Fitting a nanobody to a loop and helix surface of a bacterial ATPase

The surface covered by this nanobody combined a loop of mostly small or polar residues and a tryptophan with a neighboring helical stretch rich in nonpolar side chains. It belonged to an ATPase from Gammaproteobacteria, of which the sequence here may be a single domain. All structures and binding effects described here were computed, and none has been tested by experiment.

Target sequence: MNRALARLLGNTLALLVAGPAAAEVVAQSSSGFLVRHQVMVDLPPLQAYRTLTDLHRWWNPAHTWSGDAAHLRLEARVGGCWCERWIENGQTVDIEHMRIRAARPGALLRATGGLGPLQELSVSGTLSWTLEAGDAGQSIVTMEYTVSGWTPDGLDAWAEPVDFVLGEQSQRYARLINTGHADAP

Starting nanobody sequence: QVQLQESGGGLVQAGDSLRLSCTTSGSTSSINTVGWFRQAPGEEREFGASINSLGRTNYADSVKGRFTISRDNAKNTVYLQMNSLKAEDTAVYYCAAAYGNVTVSEDEYQYWGQGTQVTVSS

The two are predicted to dock like this:
Amino acid sequence: MNRALARLLGNTLALLVAGPAAAEVVAQSSSGFLVRHQVMVDLPPLQAYRTLTDLHRWWNPAHTWSGDAAHLRLEARVGGCWCERWIENGQTVDIEHMRIRAARPGALLRATGGLGPLQELSVSGTLSWTLEAGDAGQSIVTMEYTVSGWTPDGLDAWAEPVDFVLGEQSQRYARLINTGHADAP
Amino acid sequence: QVQLQESGGGLVQAGDSLRLSCTTSGSTSSINTVGWFRQAPGEEREFGASINSLGRTNYADSVKGRFTISRDNAKNTVYLQMNSLKAEDTAVYYCAAAYGNVTVSEDEYQYWGQGTQVTVSS
């Protein structure tokens, strides 16, 4: 049990209110990292999958190139685009965030690429969501992102920032399903 | 993991210019956007200007045309050139850094500097 968990054991009511998500940097080195986030959502797997593919409804606009999540599209098929397209100063700007490599409705969505600032680095990334039925019409949705490659300062410097951002996105996805609103109250 | 240090504040006369600097250090490779916010006495902190890694800028209406934000990635430094200063520009100026491509909301910035005082006498 790490120090953060040990400190929280002394504040039992606050721990219950915090409703923690399973989130962590699972592994890291100078040549790569793996982050994982797991959420429980109040939809069965097929409907949870459909919401997952409606990326513009839950992805934080602050983590887009345009500042507007409405410009995002996700084509849930092999070779489909997770892309962002908008008009800037009279010119079309077109960004491929990731390319879809597997789409099994209710079970798996997998994409490859470097998200955000990772795109300009010499790295490879694989982002996978797996969905499993939970109790009472719920789903357990696990997101994993594995990145490998080389940077001057090592990829381990990227692990915590990537974990933080993807953790926020996972929470927004879960809140959208569980409360109807992706934004925190 | 990321520290920001503002510099360049001071006392100037209305109509003068002043250049603020924000130097980032630590684990900076993940920082995409740097912004300047300001807080006048007794008021809420407000957005001034921001610049992202592609050089895209945003300005509050109150400073547009007078302030220019720029970035030197090699020095991990963002500058705020403030021209035609007015008494209402008197404030503590804060730089802030974000992982994302944020614009105006301070809630999207993860790291903050300590602030530098700018005082414009009329």

Residues are numbered sequentially along each chain, without an antibody numbering scheme. The target's loop ran from Asn60 to Gly67, and its helical residues included Ala157, Trp158, Pro161, Phe164, Val165 and Glu168, along with Pro117 from elsewhere in the chain. Every swap was made in the nanobody, within its binding loops CDR1, CDR2 and CDR3. Each candidate was compared with the working design, the best one up to that point. At first this was the starting nanobody, which could not be placed reliably on the target.

Candidate 1. Tyr99Val, in CDR3, weakened predicted binding. It exchanged a large aromatic side chain for a short, branched one with less surface to offer. Neither version had a dependable position on the target, so the loss could not be traced to a contact.

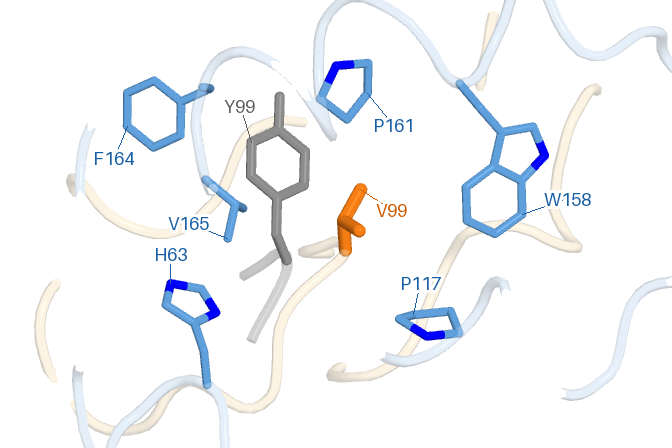
Tyr99Val with target residues including Pro161, Phe164 and Val165, the old side chain in gray, the new one in orange and the target's residues in blue. Here and below, any dashes link polar atoms that lie close in one sampled model; a bond that most other predictions lack is treated as absent in the text.

Candidate 2. Tyr99Phe was expected to hurt. The ring remained and only the hydroxyl was removed, which hinted that an aromatic ring alone was not enough here. The placement was too uncertain to identify a partner for that hydroxyl.

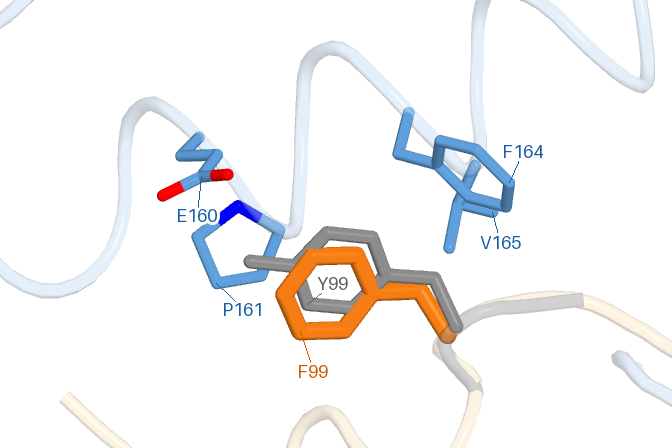
Tyr99Phe with target Glu160, Pro161, Phe164 and Val165, the old binder laid onto the new pose.

Candidate 3. With Arg56Asp + Glu108Asn, predicted binding was weaker. The first swap reversed a charge in CDR2, and the second removed a negative charge from CDR3. No trustworthy contacts were available, and the effects of the two could not be separated.

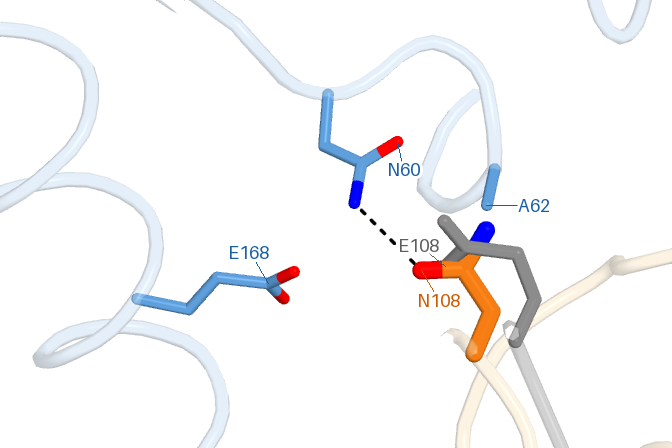
Glu108Asn with target Asn60, Ala62 and Glu168.

Candidate 4. Ser30Leu, in CDR1, gave weaker predicted binding. A small polar side chain became a larger hydrophobic one, a change that usually pays only if there is somewhere to bury it. The complex remained too poorly defined to show whether there was.

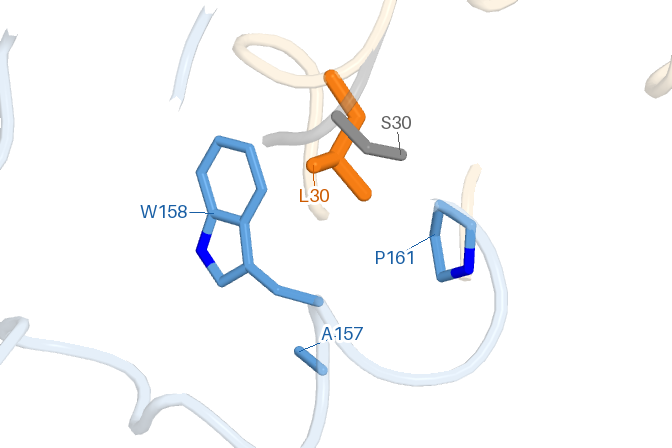
Ser30Leu with target Ala157, Trp158 and Pro161.

Candidate 5. Gly100Leu + Asn101Ser was expected to hurt binding. The pair added bulk at a flexible point in CDR3 and shortened the polar side chain next door. Either could have been responsible, and the unsettled pose gave no explanation.

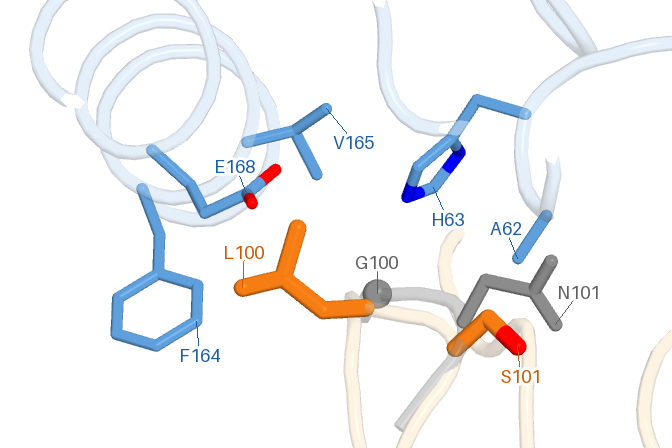
Gly100Leu + Asn101Ser with target Ala62, His63, Phe164, Val165 and Glu168, the old binder laid onto the new pose.

Candidate 6. Under Ser30Arg, predicted binding weakened. Arginine and leucine differ sharply in polarity, yet both fared worse than serine, suggesting that size was the shared problem. There was still no reliable placement to check this against.

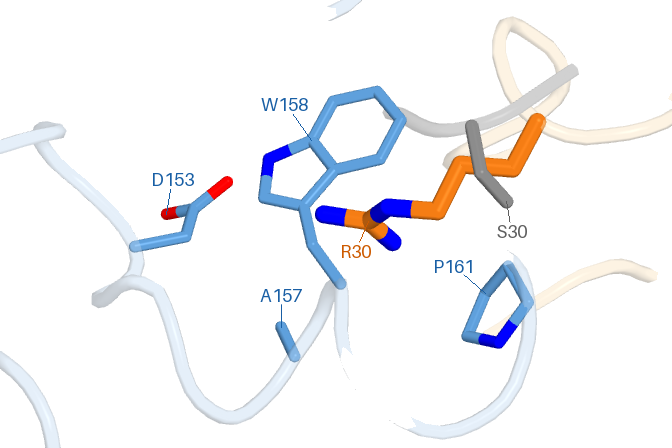
Ser30Arg with target Asp153, Ala157, Trp158 and Pro161.

Candidate 7. Val102Leu, in CDR3, made predicted binding weaker. The side chain stayed hydrophobic but grew longer and lost its branch next to the backbone. Shape may have mattered, although the model was too uncertain to show how.

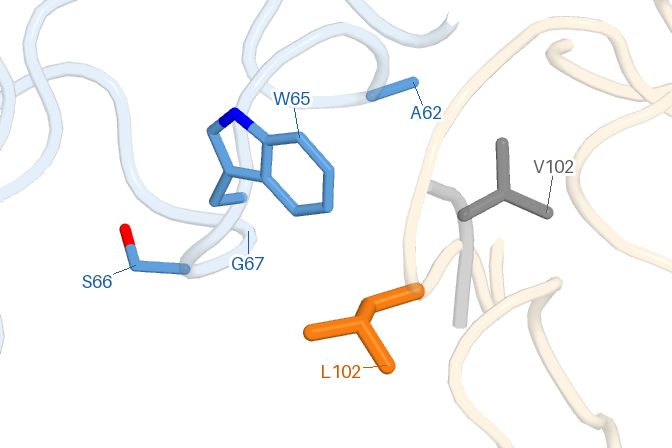
Val102Leu with target Ala62, Trp65, Ser66 and Gly67.

Candidate 8. Glu108Asn on its own was expected to hurt. Replacing the acid with a shorter, neutral amide was thus unfavorable even without Arg56Asp, whose own effect remained unknown. No dependable contacts accounted for the loss, and the starting nanobody was still the working design.

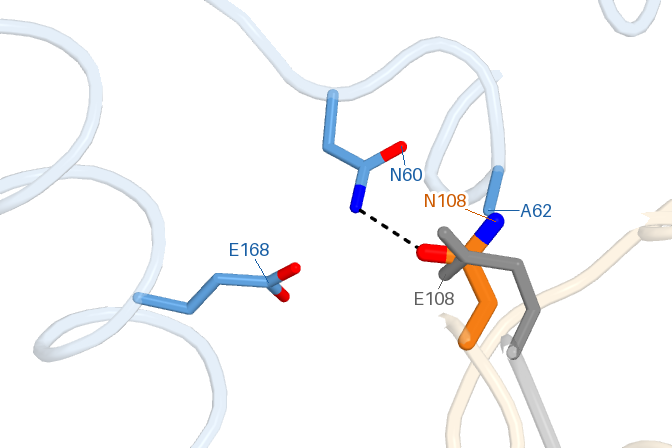
Glu108Asn with target Asn60, Ala62 and Glu168.

Candidate 9. Ser30Gly made predicted binding far stronger. The nanobody now took up a defined position, in which Gly30 only grazed the target's Trp158. So light a touch could hardly explain the gain. Glycine has no side chain and allows unusual backbone angles, so it may have relieved crowding or let CDR1 settle against the helix. That reading also fit the results with leucine and arginine. This candidate became the working design.

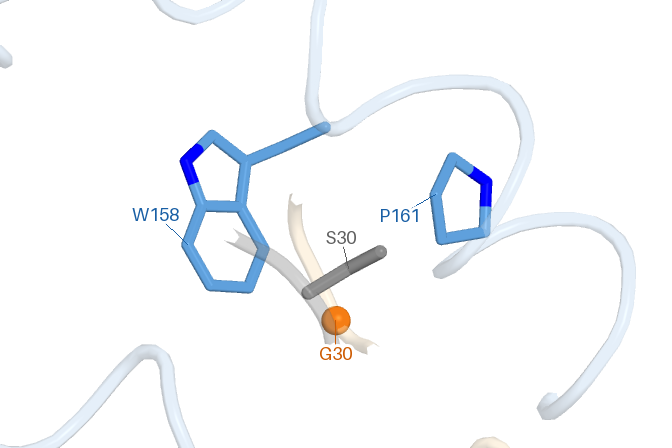
Ser30Gly with target Trp158 and Pro161.

Candidate 10. Ser29Ala + Gly100Ala was expected to help. In CDR1, Ala29 rested against the target's Ala157 and Trp158 as serine had, but without a hydroxyl facing these nonpolar neighbors. In CDR3, Gly100 had only brushed the target's Ala62 and His63, whereas the methyl-bearing Ala100 sat firmly against both. Each change plausibly improved the fit, but this comparison could not divide the credit. Both were carried forward.

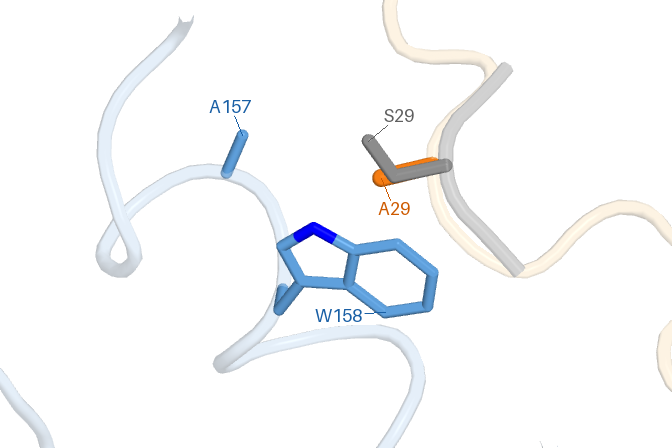
Ser29Ala with target Ala157 and Trp158.

Candidate 11. With Thr103Trp, in CDR3, predicted binding was far weaker. Threonine had made marginal contact with the target's Ala62, and tryptophan found no consistent partner at all. The nanobody's Arg56 gained a hydrogen bond to the backbone of the target's Ser66, which evidently did not compensate. The contacts left the size of the loss unexplained, though the large ring may have disturbed the shape of CDR3.

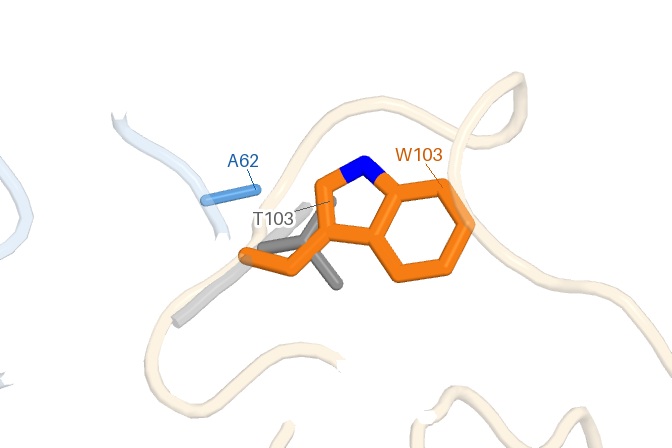
Thr103Trp with target Ala62.

Candidate 12. Asn101Met strengthened predicted binding. Asparagine had formed a hydrogen bond to the backbone of the target's Thr64, along with a backbone-to-backbone bond to Ala62. Methionine gave up the first, kept the second, and lay against the target's His63, Thr64, Trp65 and Pro117. The nanobody's Asn32 and Val102 also came into contact with Trp65. A flexible, nonpolar side chain can mold itself to ring surfaces, and this broader packing probably outweighed the lost bond. Met101 joined the working design.

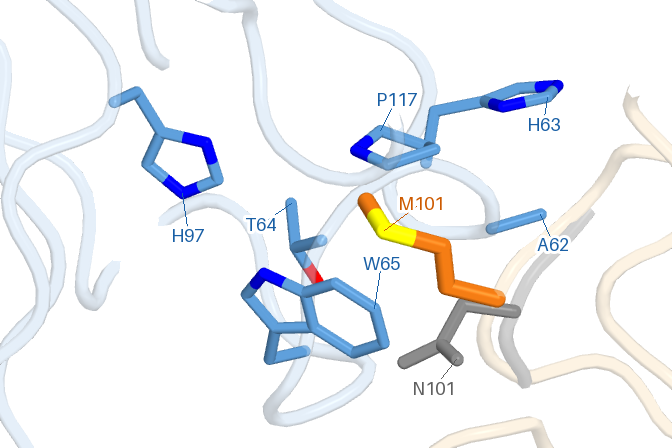
Asn101Met with target Ala62, His63, Thr64, Trp65, His97 and Pro117.

Candidate 13. Ala29Pro was expected to hurt badly. Proline still met the target's Ala157 and Trp158, so the local contacts did not explain the drop. Farther away, the nanobody's Asn32 lost touch with the target's Trp65, and Met101 came away from His63 and Trp65. Proline restricts the backbone and removes its amide hydrogen, so it may have reshaped CDR1 and shifted the fit elsewhere.

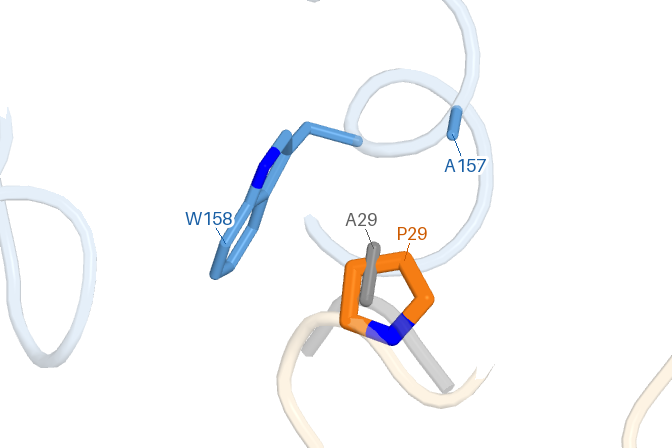
Ala29Pro with target Ala157 and Trp158.

Candidate 14. Predicted binding was weaker after Ala100Gly. In the working design, Ala100 lay against the target's Ala62, while glycine only skimmed Ala62 and His63. The nanobody's Met101 lost its packing with His63 and Thr64, and Asn32 lost Trp65. This reversal isolated half of candidate 10 and showed that Ala100 contributed in its own right, perhaps by filling a small gap and steadying CDR3.

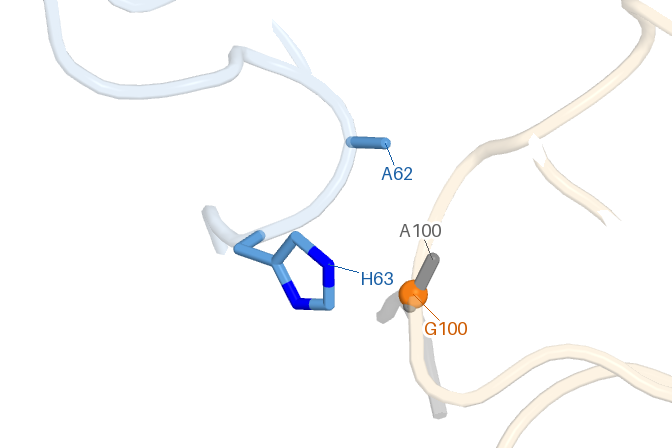
Ala100Gly with target Ala62 and His63.

Candidate 15. Leu54Phe, in CDR2, left predicted binding about the same. Both side chains leaned on the target's Trp65, a broad surface suited to either aliphatic or aromatic partners. With phenylalanine, the nanobody's Asn32 and Val102 no longer met Trp65, and Met101 no longer reached Pro117. The larger ring may have made up for those contacts, or they may have counted for little. Leu54 was retained.

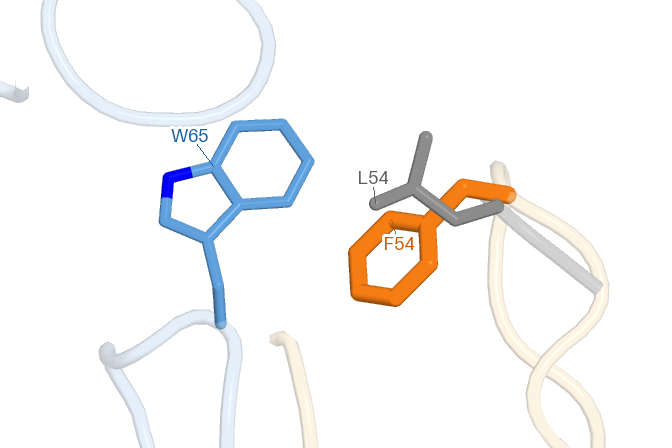
Leu54Phe with target Trp65.

Candidate 16. Tyr99Leu + Ala100Ile produced far weaker predicted binding. Tyrosine had spanned the target's Pro161, Phe164 and Val165, whereas leucine missed Phe164. Ile100 touched His63 as well as Ala62, but the nanobody's Glu108 lost its packing against Ala62, and Asn32 lost Trp65. Poorer coverage of the helix and crowding at the loop were both plausible causes. Neither swap was tried alone, although the result agreed with the earlier replacements of Tyr99.

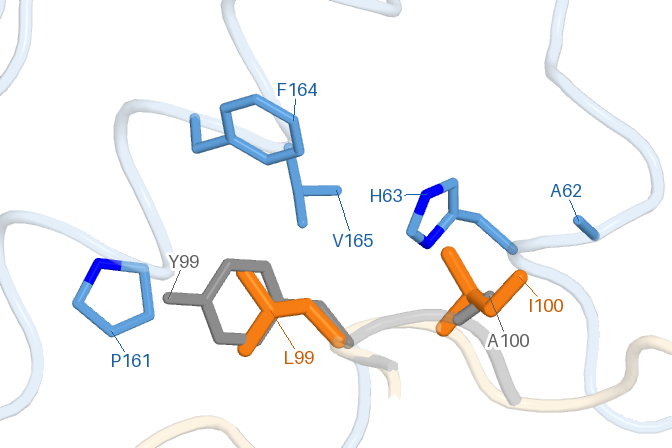
Tyr99Leu + Ala100Ile with target Ala62, His63, Pro161, Phe164 and Val165.

Candidate 17. Leu54Met + Glu108Asp made essentially no difference to predicted binding. Methionine kept leucine's contact with the target's Trp65, while the nanobody's Val102 lost its own. Glu108 had hydrogen-bonded to the target's Asn60 and rested against Ala62, but it also lay near the like-charged Glu168. The shorter aspartate lost the bond, scarcely reached Ala62 and was no longer close to Glu168. Reduced repulsion may have offset the lost contacts, though the paired swap left this uncertain. The working design was unchanged.

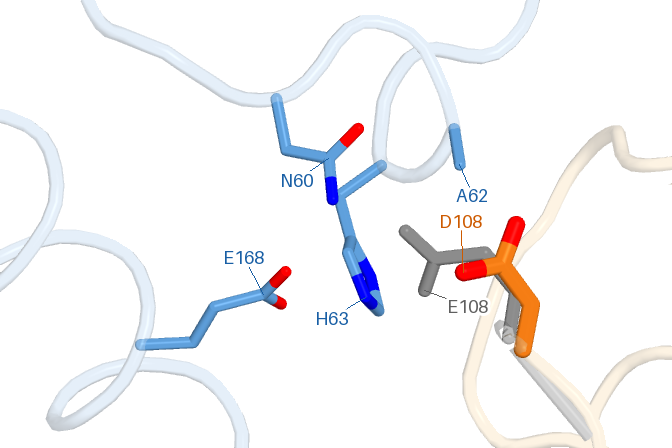
Glu108Asp with target Asn60, Ala62, His63 and Glu168.

The best design overall was candidate 12, carrying Ser29Ala + Ser30Gly + Gly100Ala + Asn101Met. Its predicted binding was far stronger than that of the starting nanobody, and its interface was modeled with confidence.

Final nanobody sequence: QVQLQESGGGLVQAGDSLRLSCTTSGSTAGINTVGWFRQAPGEEREFGASINSLGRTNYADSVKGRFTISRDNAKNTVYLQMNSLKAEDTAVYYCAAAYAMVTVSEDEYQYWGQGTQVTVSS

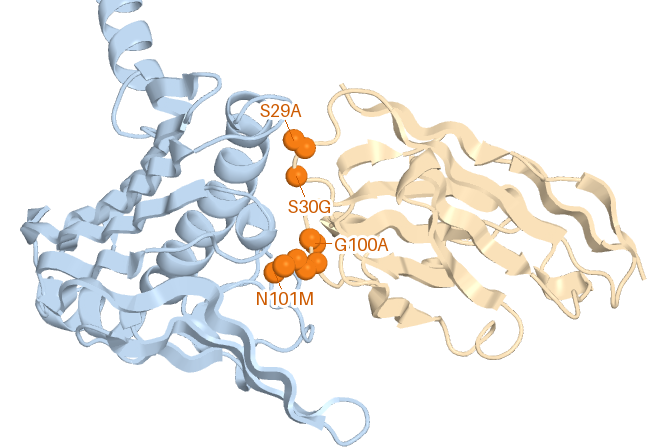
The whole final complex, with the target in pale blue, the binder in pale orange and the side chains that differ from the start as orange spheres.

Along the target's helix, the predictions favored a compact CDR1. Glycine at nanobody position 30 gave the largest gain, and alanine at 29 fitted against the target's Ala157 and Trp158, although its separate benefit was never established. In CDR3, tyrosine was preferred at 99, where it covered the target's Pro161, Phe164 and Val165, and the nanobody's Gln110 also met Phe164.

At the target's loop, the predictions favored alanine at nanobody position 100, a flexible hydrophobic methionine at 101 reaching to the target's Trp65 and Pro117, and valine at 102 against Trp65 and Gly67. The backbones of Met101 and Val102 both hydrogen-bonded to the backbone of the target's Ala62. Nanobody position 54, which joined Asn32 against Trp65, tolerated leucine or phenylalanine. At 108, glutamate fared better than asparagine, and aspartate was tolerated together with Met54.

The swaps to avoid, by these predictions, were larger side chains at 30, proline at 29, valine or phenylalanine at 99, glycine at 100, leucine at 102 and tryptophan at 103. Bulky residues at 100 were also suspect, though they appeared only in pairs. Overall, the models favored small residues where the nanobody's backbone approached the target closely, with larger side chains where they had a nonpolar surface to cover.